The target is the ESX secretion-associated protein EspG from Aldersonia.

Target sequence: MNWTFTPDQFVYAWEVADADRMPYPLSVRPSARTEDERAEHLRELAPWRAGTVDAELQVALGLLARAPIRLTAFGTDGPARVRILGAASGPTATVVGQSAGEPGELSLWLGKRAELVAQFVTQLPERPTGREQRRAAPFDEVQREPSMLTSPTTATESKHIRRVLRQPKTGVGYLLAELQLESHAPPVERSLSWVDVTDDGRYLVRPGDRVELIPAAREVVITELQKLLAKAA

Starting nanobody, numbered sequentially along the chain: QVQLQESGGGLVQPGGSLRLSCAASGTGFKMYFMGWYRQAPGKERELVASITLLDIKRYAESVEGRFTISRDNVKNTLYLQMNSLKPEDTAMYYCRDRETQSWGQGTQVTVSS

A model of the two together, with the target as the first chain:
Amino acid sequence: MNWTFTPDQFVYAWEVADADRMPYPLSVRPSARTEDERAEHLRELAPWRAGTVDAELQVALGLLARAPIRLTAFGTDGPARVRILGAASGPTATVVGQSAGEPGELSLWLGKRAELVAQFVTQLPERPTGREQRRAAPFDEVQREPSMLTSPTTATESKHIRRVLRQPKTGVGYLLAELQLESHAPPVERSLSWVDVTDDGRYLVRPGDRVELIPAAREVVITELQKLLAKAA
Amino acid sequence: QVQLQESGGGLVQPGGSLRLSCAASGTGFKMYFMGWYRQAPGKERELVASITLLDIKRYAESVEGRFTISRDNVKNTLYLQMNSLKPEDTAMYYCRDRETQSWGQGTQVTVSS
């Protein structure tokens, strides 16, 4: 199931979710500047909402508001913003992406949980795979300026990662998985970064005691996101 | 175990500025994904700003353009520079390591005339 919304349409449909705020990372602003304009827009959109918001769309909006499994992309692609939200509960998943240009329309998908990551990745801007091989180095060495003594082996790996990450970028962002494992506790959060290097391609950057630089075709992005969503018990 | 200690809160007049600090300690601690949160009395705790490994920053709409998150990986310290403060910014401010889900104890910010 797929829907497309103007920003005003999405704001009006979102009222059905009965939620206090627009779900991160979406940035949706109604066009109305006064209460009178808002009232007119709501009246104009009422027939549209009555014809469009069915049981399936209500399920999708409810998932975006409250689902225990959430996947977020937030960043840049050139001058544009990347804003994607995936949400899942049980066998059902939804993905919403916000268009980078004018008028900033929203594209919503509802389907099976097994398709969540693949559908989420369709919303990312396409980029070539980075040309440098997979590397890993200690976090401290990747973040430090090379003014201190380092071991020869880790110096080589960390120098390589730093060189790539210092290149000009056409885009950069983060991918966040949120897993609500217990209703009374905060969600477990896990992240990756993407970096689109100018005249090169896309890499994923995995954090940890050892930072990993991963040249990332589409299938690699899917695999790494699936790992983020896997439970760590 | 990560230990987080906030400082720099206080009483300030509207339009004033404060700089919050969060000192982080613990064996092998690294600032992969950090955030500042706030909680006003009777309200839910909310994200104010966050910063990732690659310095990707996010701000709540209510503070964008007024607050700046930053970190110093040498000192293991997270900062929140708060400018043009308003009475609605009054809250307890918390540092959080979003990777480990660890919280600081908080520092009070009060903006009043």

All structures and binding outcomes here are computed, not measured.

## Leucine at 56

The nanobody's Ile56, in CDR2, lies against target strand residues Val172, Gly173 and Tyr174. What does p.Ile56Leu do?

Prediction: The mutant is less likely to bind, by the model, and is dropped. Leucine touches the same residues, so the contacts don't explain the loss.

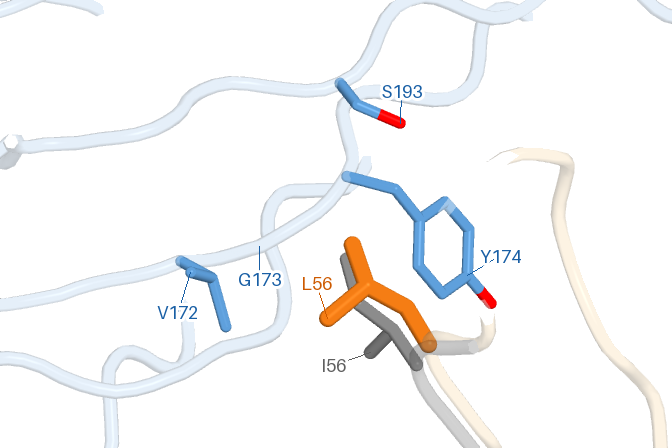
The p.Ile56Leu site with target Val172, Gly173 and Tyr174; the old side chain is gray, the new one orange and the target blue. Each close-up shows one of several predicted models, with close polar atoms joined by dashes; some don't hold up in repeat predictions, and the text doesn't count them.

## Arginine at 101

In CDR3, Gln101 touches target Val188 and hydrogen-bonds to its backbone. How does p.Gln101Arg fare?

Prediction: Predicted binding is essentially unchanged, and the parent sequence stays. Arginine keeps the contact without the hydrogen bond, suggesting that bond matters little.

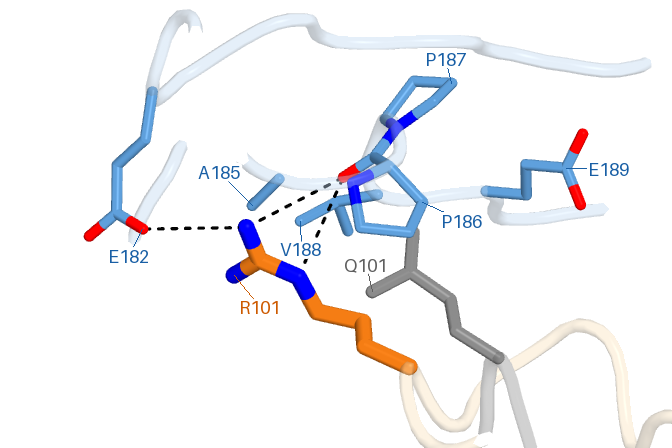
The p.Gln101Arg site with target Pro187, Val188 and Glu189.

## Tyrosine at 58

Arg58 in CDR2 rests against target Tyr24. What happens with p.Arg58Tyr?

Prediction: The mutant comes out ahead in the prediction and becomes the parent sequence. Tyrosine reaches target Phe74 as well as Tyr24. A ring probably suits this aromatic patch better than a flexible, charged chain.

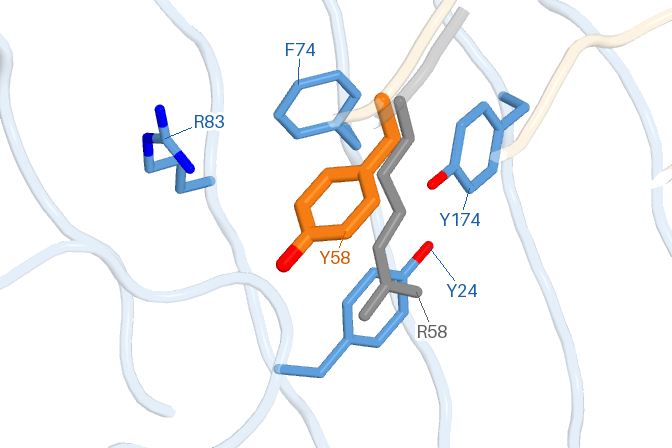
The p.Arg58Tyr site with target Tyr24 and Phe74.

## Serine at 32, leucine at 33

In CDR1, Tyr32 contacts target Phe139, Pro207 and Gly208 and hydrogen-bonds to the backbone of Gly208 and Asp209. Its neighbor Phe33 meets target Tyr174, Leu176 and Ser191. What follows from p.Tyr32Ser with p.Phe33Leu?

Prediction: Predicted binding is far weaker, and neither mutation is kept. Serine only grazes target Pro207, and leucine just brushes Leu176 and Ser191. Lost packing is the likely cause, though the blame can't be divided.

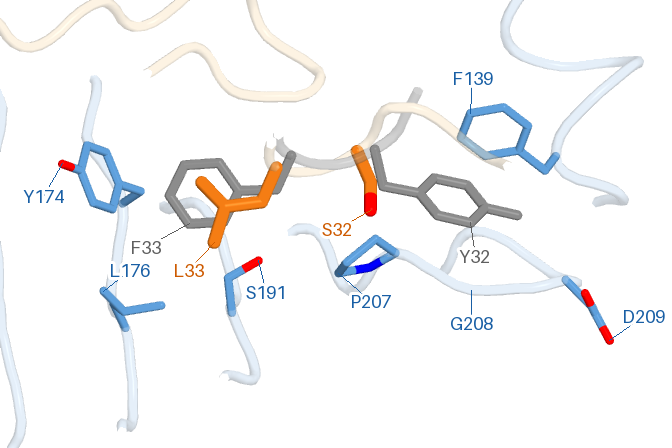
The p.Tyr32Ser and p.Phe33Leu sites with target Phe139, Tyr174, Leu176, Ser191 and Pro207.

## Alanine at 50

Ser50 in CDR2 makes only glancing contact with target Tyr174. Does p.Ser50Ala matter?

Prediction: The mutant falls far behind in the prediction and is discarded. Alanine has no lasting target contact, the nanobody sits differently, and Tyr32 loses its hydrogen bonds to the target backbone. The serine hydroxyl may help hold the binding geometry.

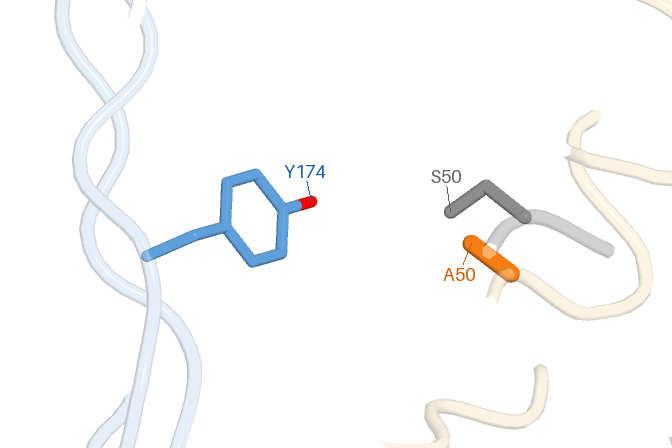
The p.Ser50Ala site with target Tyr174.

## Phenylalanine at 30

Lys30 in CDR1 leans on Phe139 in a target helix. What is the effect of p.Lys30Phe?

Prediction: The mutant is about as likely to bind, by the model, so lysine stays. The ring also meets target Phe139, and gains elsewhere may offset losses.

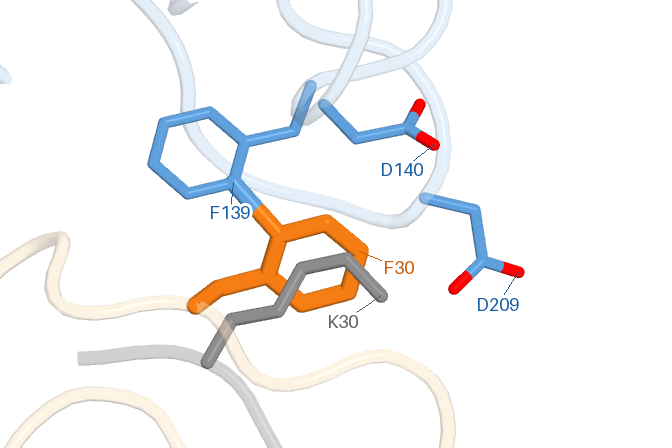
The p.Lys30Phe site with target Phe139, Asp140 and Asp209.

## Leucine at 56, alongside Tyr58

Ile56 still touches target Val172, Gly173 and Tyr174. How does p.Ile56Leu behave now that the parent sequence carries Tyr58?

Prediction: The two come out level in the prediction, and isoleucine remains. Leucine adds target Phe74 and Gly75, while nanobody Phe33 and Leu54 lose some packing. The mutation's effect seems to depend on its neighbors.

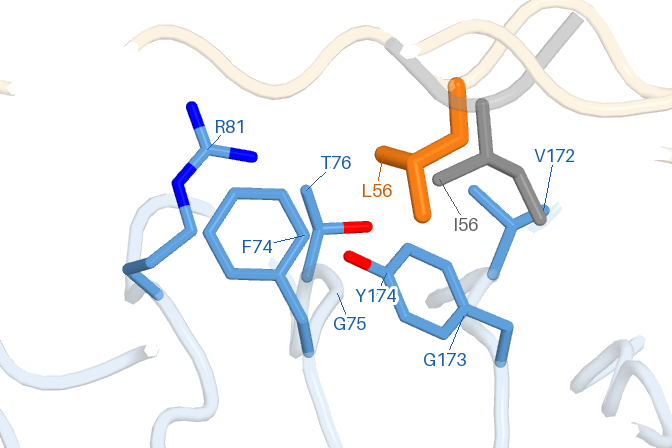
The p.Ile56Leu site with target Phe74, Gly75, Val172, Gly173 and Tyr174.

## Proline at 58, lysine at 98

Tyr58 sits against target Tyr24 and Phe74, while Arg98 in CDR3 forms a salt bridge with target Glu189. What about p.Tyr58Pro with p.Arg98Lys?

Prediction: The mutant is much less likely to bind, by the model, and is set aside. Lysine preserves the salt bridge. Proline touches target Phe74 and Tyr174 but loses Tyr24, and it constrains the backbone. That makes it the likelier culprit, though neither mutation is tested alone.

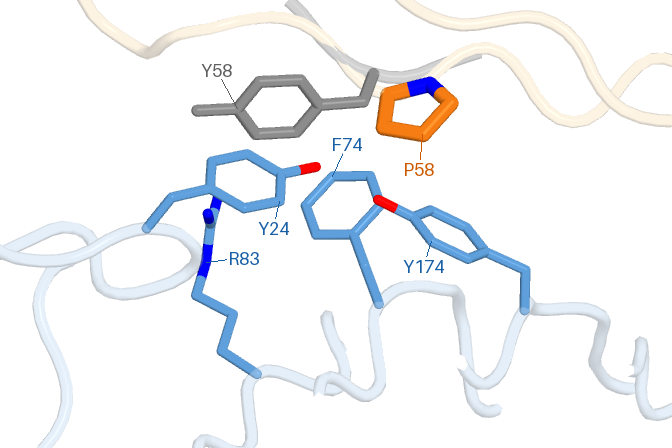
The p.Tyr58Pro site with target Tyr24, Phe74 and Tyr174.

## Phenylalanine at 53

Leu53 in CDR2 touches target Phe139. What does p.Leu53Phe change?

Prediction: Predicted binding is stronger, and this mutant becomes the parent sequence. The ring contacts target Phe139, Val205, Pro207 and Val211, and the residue's backbone hydrogen-bonds to target Gln143. The larger side chain probably fills this hydrophobic pocket more completely.

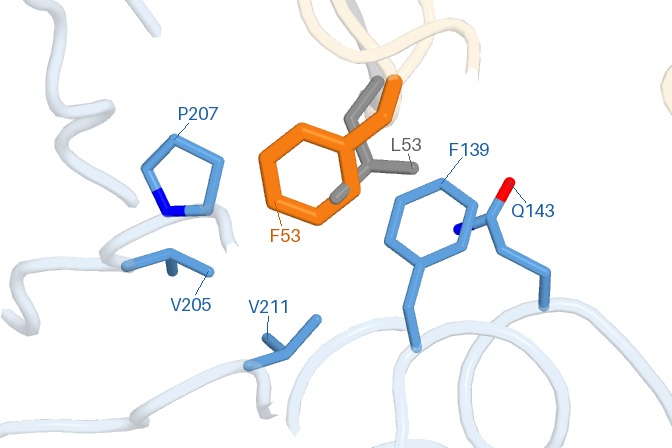
The p.Leu53Phe site with target Phe139, Gln143, Val205, Pro207 and Val211.

## Leucine at 32

Tyr32 lies against target Phe139, Pro207 and Gly208, with hydrogen bonds to Gly208 and Asp209. How does p.Tyr32Leu compare?

Prediction: Predicted binding holds about steady, and tyrosine is retained. Leucine gives up the hydrogen bonds but still contacts target Phe139 and Gly208. Hydrophobic bulk may matter more here than polar bonds.

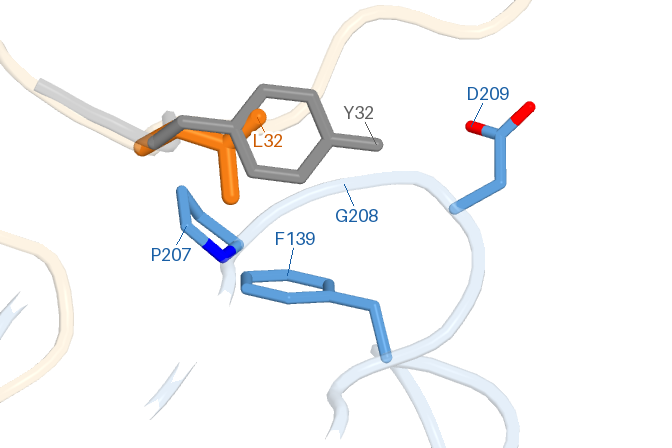
The p.Tyr32Leu site with target Phe139, Pro207, Gly208 and Asp209.

## Phenylalanine at 54 and 58

Leu54 in CDR2 touches target Val205, and Tyr58 meets target Tyr24, Phe74 and now Tyr174. What comes of p.Leu54Phe with p.Tyr58Phe?

Prediction: The pair comes out behind in the prediction and is not kept. Phe54 adds target Leu165, Ser193 and Val195, Phe58 loses Tyr174, and nanobody Tyr32 switches hydrogen-bond partners. Crowding at 54 or the missing hydroxyl at 58 could be responsible.

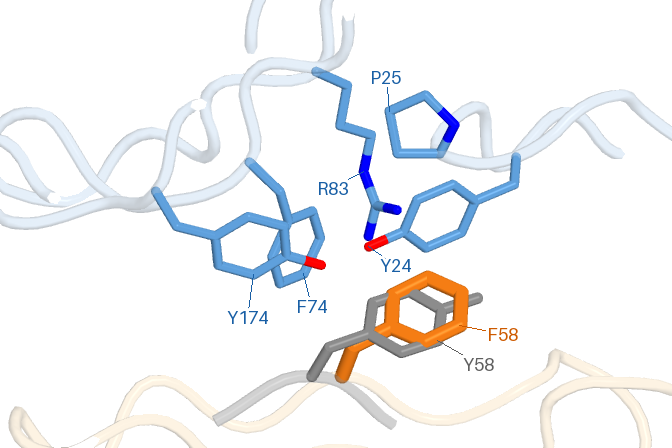
The p.Tyr58Phe site with target Tyr24, Phe74 and Tyr174.

## Glycine at 50

Ser50 still just brushes target Tyr174. What does p.Ser50Gly do?

Prediction: Predicted binding is weaker, so serine stays. Like alanine, glycine makes no stable target contact. Both lack the hydroxyl, which fits a supporting role for that group, though the contacts alone don't establish it.

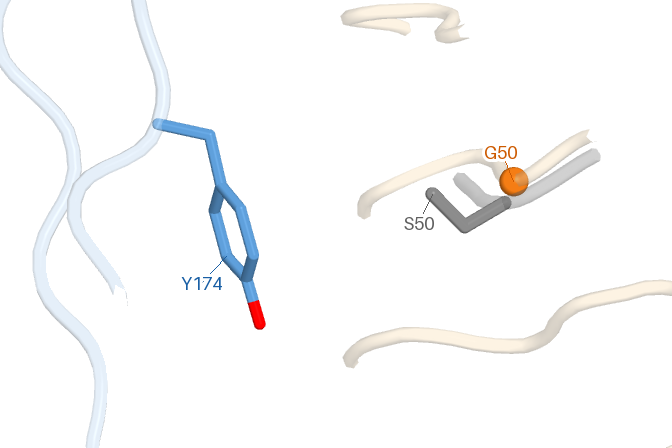
The p.Ser50Gly site with target Tyr174.

## Asparagine at 53

Phe53 nestles among target Phe139, Val205, Pro207 and Val211. How does p.Phe53Asn fare?

Prediction: By the model, the mutant is less likely to bind, and phenylalanine remains. Asparagine only skims target Phe139 and Gln143. A small polar side chain presumably leaves the hydrophobic pocket underfilled.

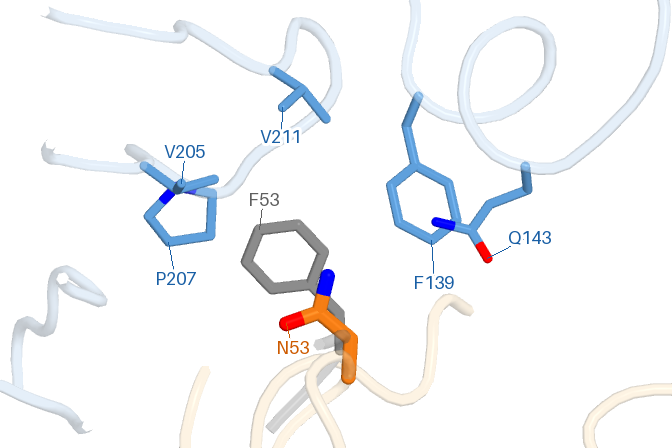
The p.Phe53Asn site with target Phe139, Gln143, Val205, Pro207 and Val211.

## Phenylalanine at 52

Thr52 in CDR2 rests on target Tyr174. What happens with p.Thr52Phe?

Prediction: Predicted binding is much weaker, and the parent sequence stands. The ring contacts target Ser193 and Val205 instead, the nanobody changes position, and Tyr32 loses its bonds to the target backbone. There is probably too little room for a ring here.

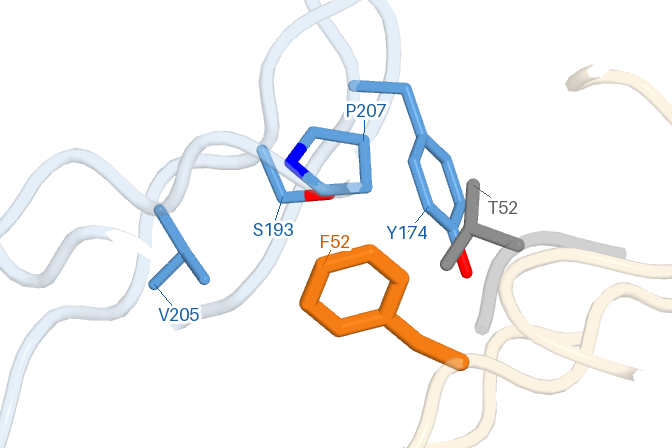
The p.Thr52Phe site with target Tyr174, Ser193 and Val205.

## Valine at 56, tyrosine at 99

Ile56 contacts target Val172, Gly173 and Tyr174, while Glu99 in CDR3 grazes target Glu189. What is the effect of p.Ile56Val with p.Glu99Tyr?

Prediction: The mutant comes out ahead in the prediction, and both mutations are kept. Valine keeps the strand contacts and adds target Phe74. Tyrosine settles against target Pro207 and removes a negative charge near Glu189. Either mutation, or both, could account for the gain.

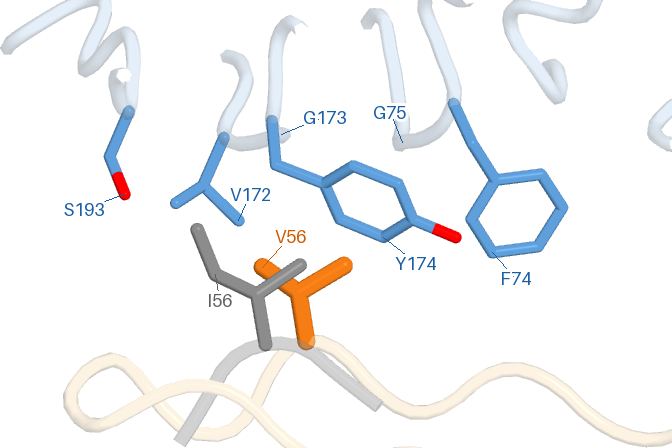
The p.Ile56Val site with target Phe74, Val172, Gly173 and Tyr174.

## What this target wants

The best design carries p.Leu53Phe, p.Ile56Val, p.Arg58Tyr and p.Glu99Tyr. Its modelled interface is confident, and its predicted binding is far stronger than the starting nanobody's.

Final sequence: QVQLQESGGGLVQPGGSLRLSCAASGTGFKMYFMGWYRQAPGKERELVASITFLDVKYYAESVEGRFTISRDNVKNTLYLQMNSLKPEDTAMYYCRDRYTQSWGQGTQVTVSS

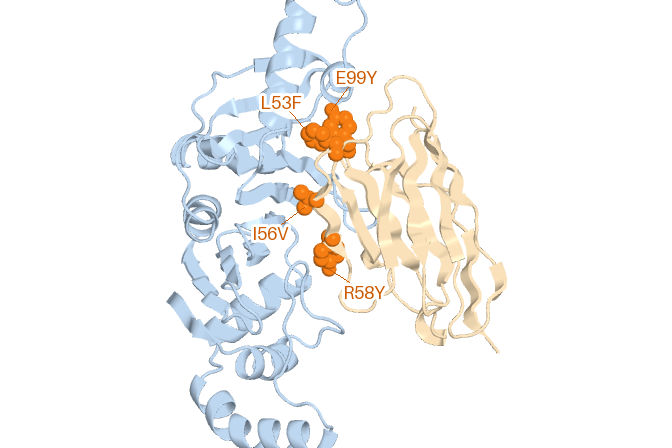
The final complex, with the target pale blue, the nanobody pale orange and the mutated side chains as orange spheres.

The predictions favor aromatic side chains on the target's hydrophobic patches: phenylalanine at nanobody position 53, by target Phe139 and Val205, and tyrosine at 58, by target Tyr24 and Phe74. Position 32 accepts tyrosine or leucine against target Phe139. Valine at 56, along the target's Val172 to Tyr174 strand, and tyrosine at 99, on target Pro207, are favored as a pair.

In the final model, nanobody Phe33 contacts target Tyr174 and Ser191, and Arg96 and Arg98 form salt bridges with target Glu189. Framework residues Glu46 and Glu61 pair with target Arg21 and Arg29. None of these is tested alone. Positions 30 and 101 tolerate the substitutions tried.

The predictions favor keeping the small, hydroxyl-bearing Ser50 and Thr52 near target Tyr174. They disfavor alanine or glycine at 50, a bulky ring at 52, a small polar residue at 53, and shrinking 32 and 33 together. Proline at 58 with lysine at 98, and phenylalanine at both 54 and 58, are also combinations to avoid.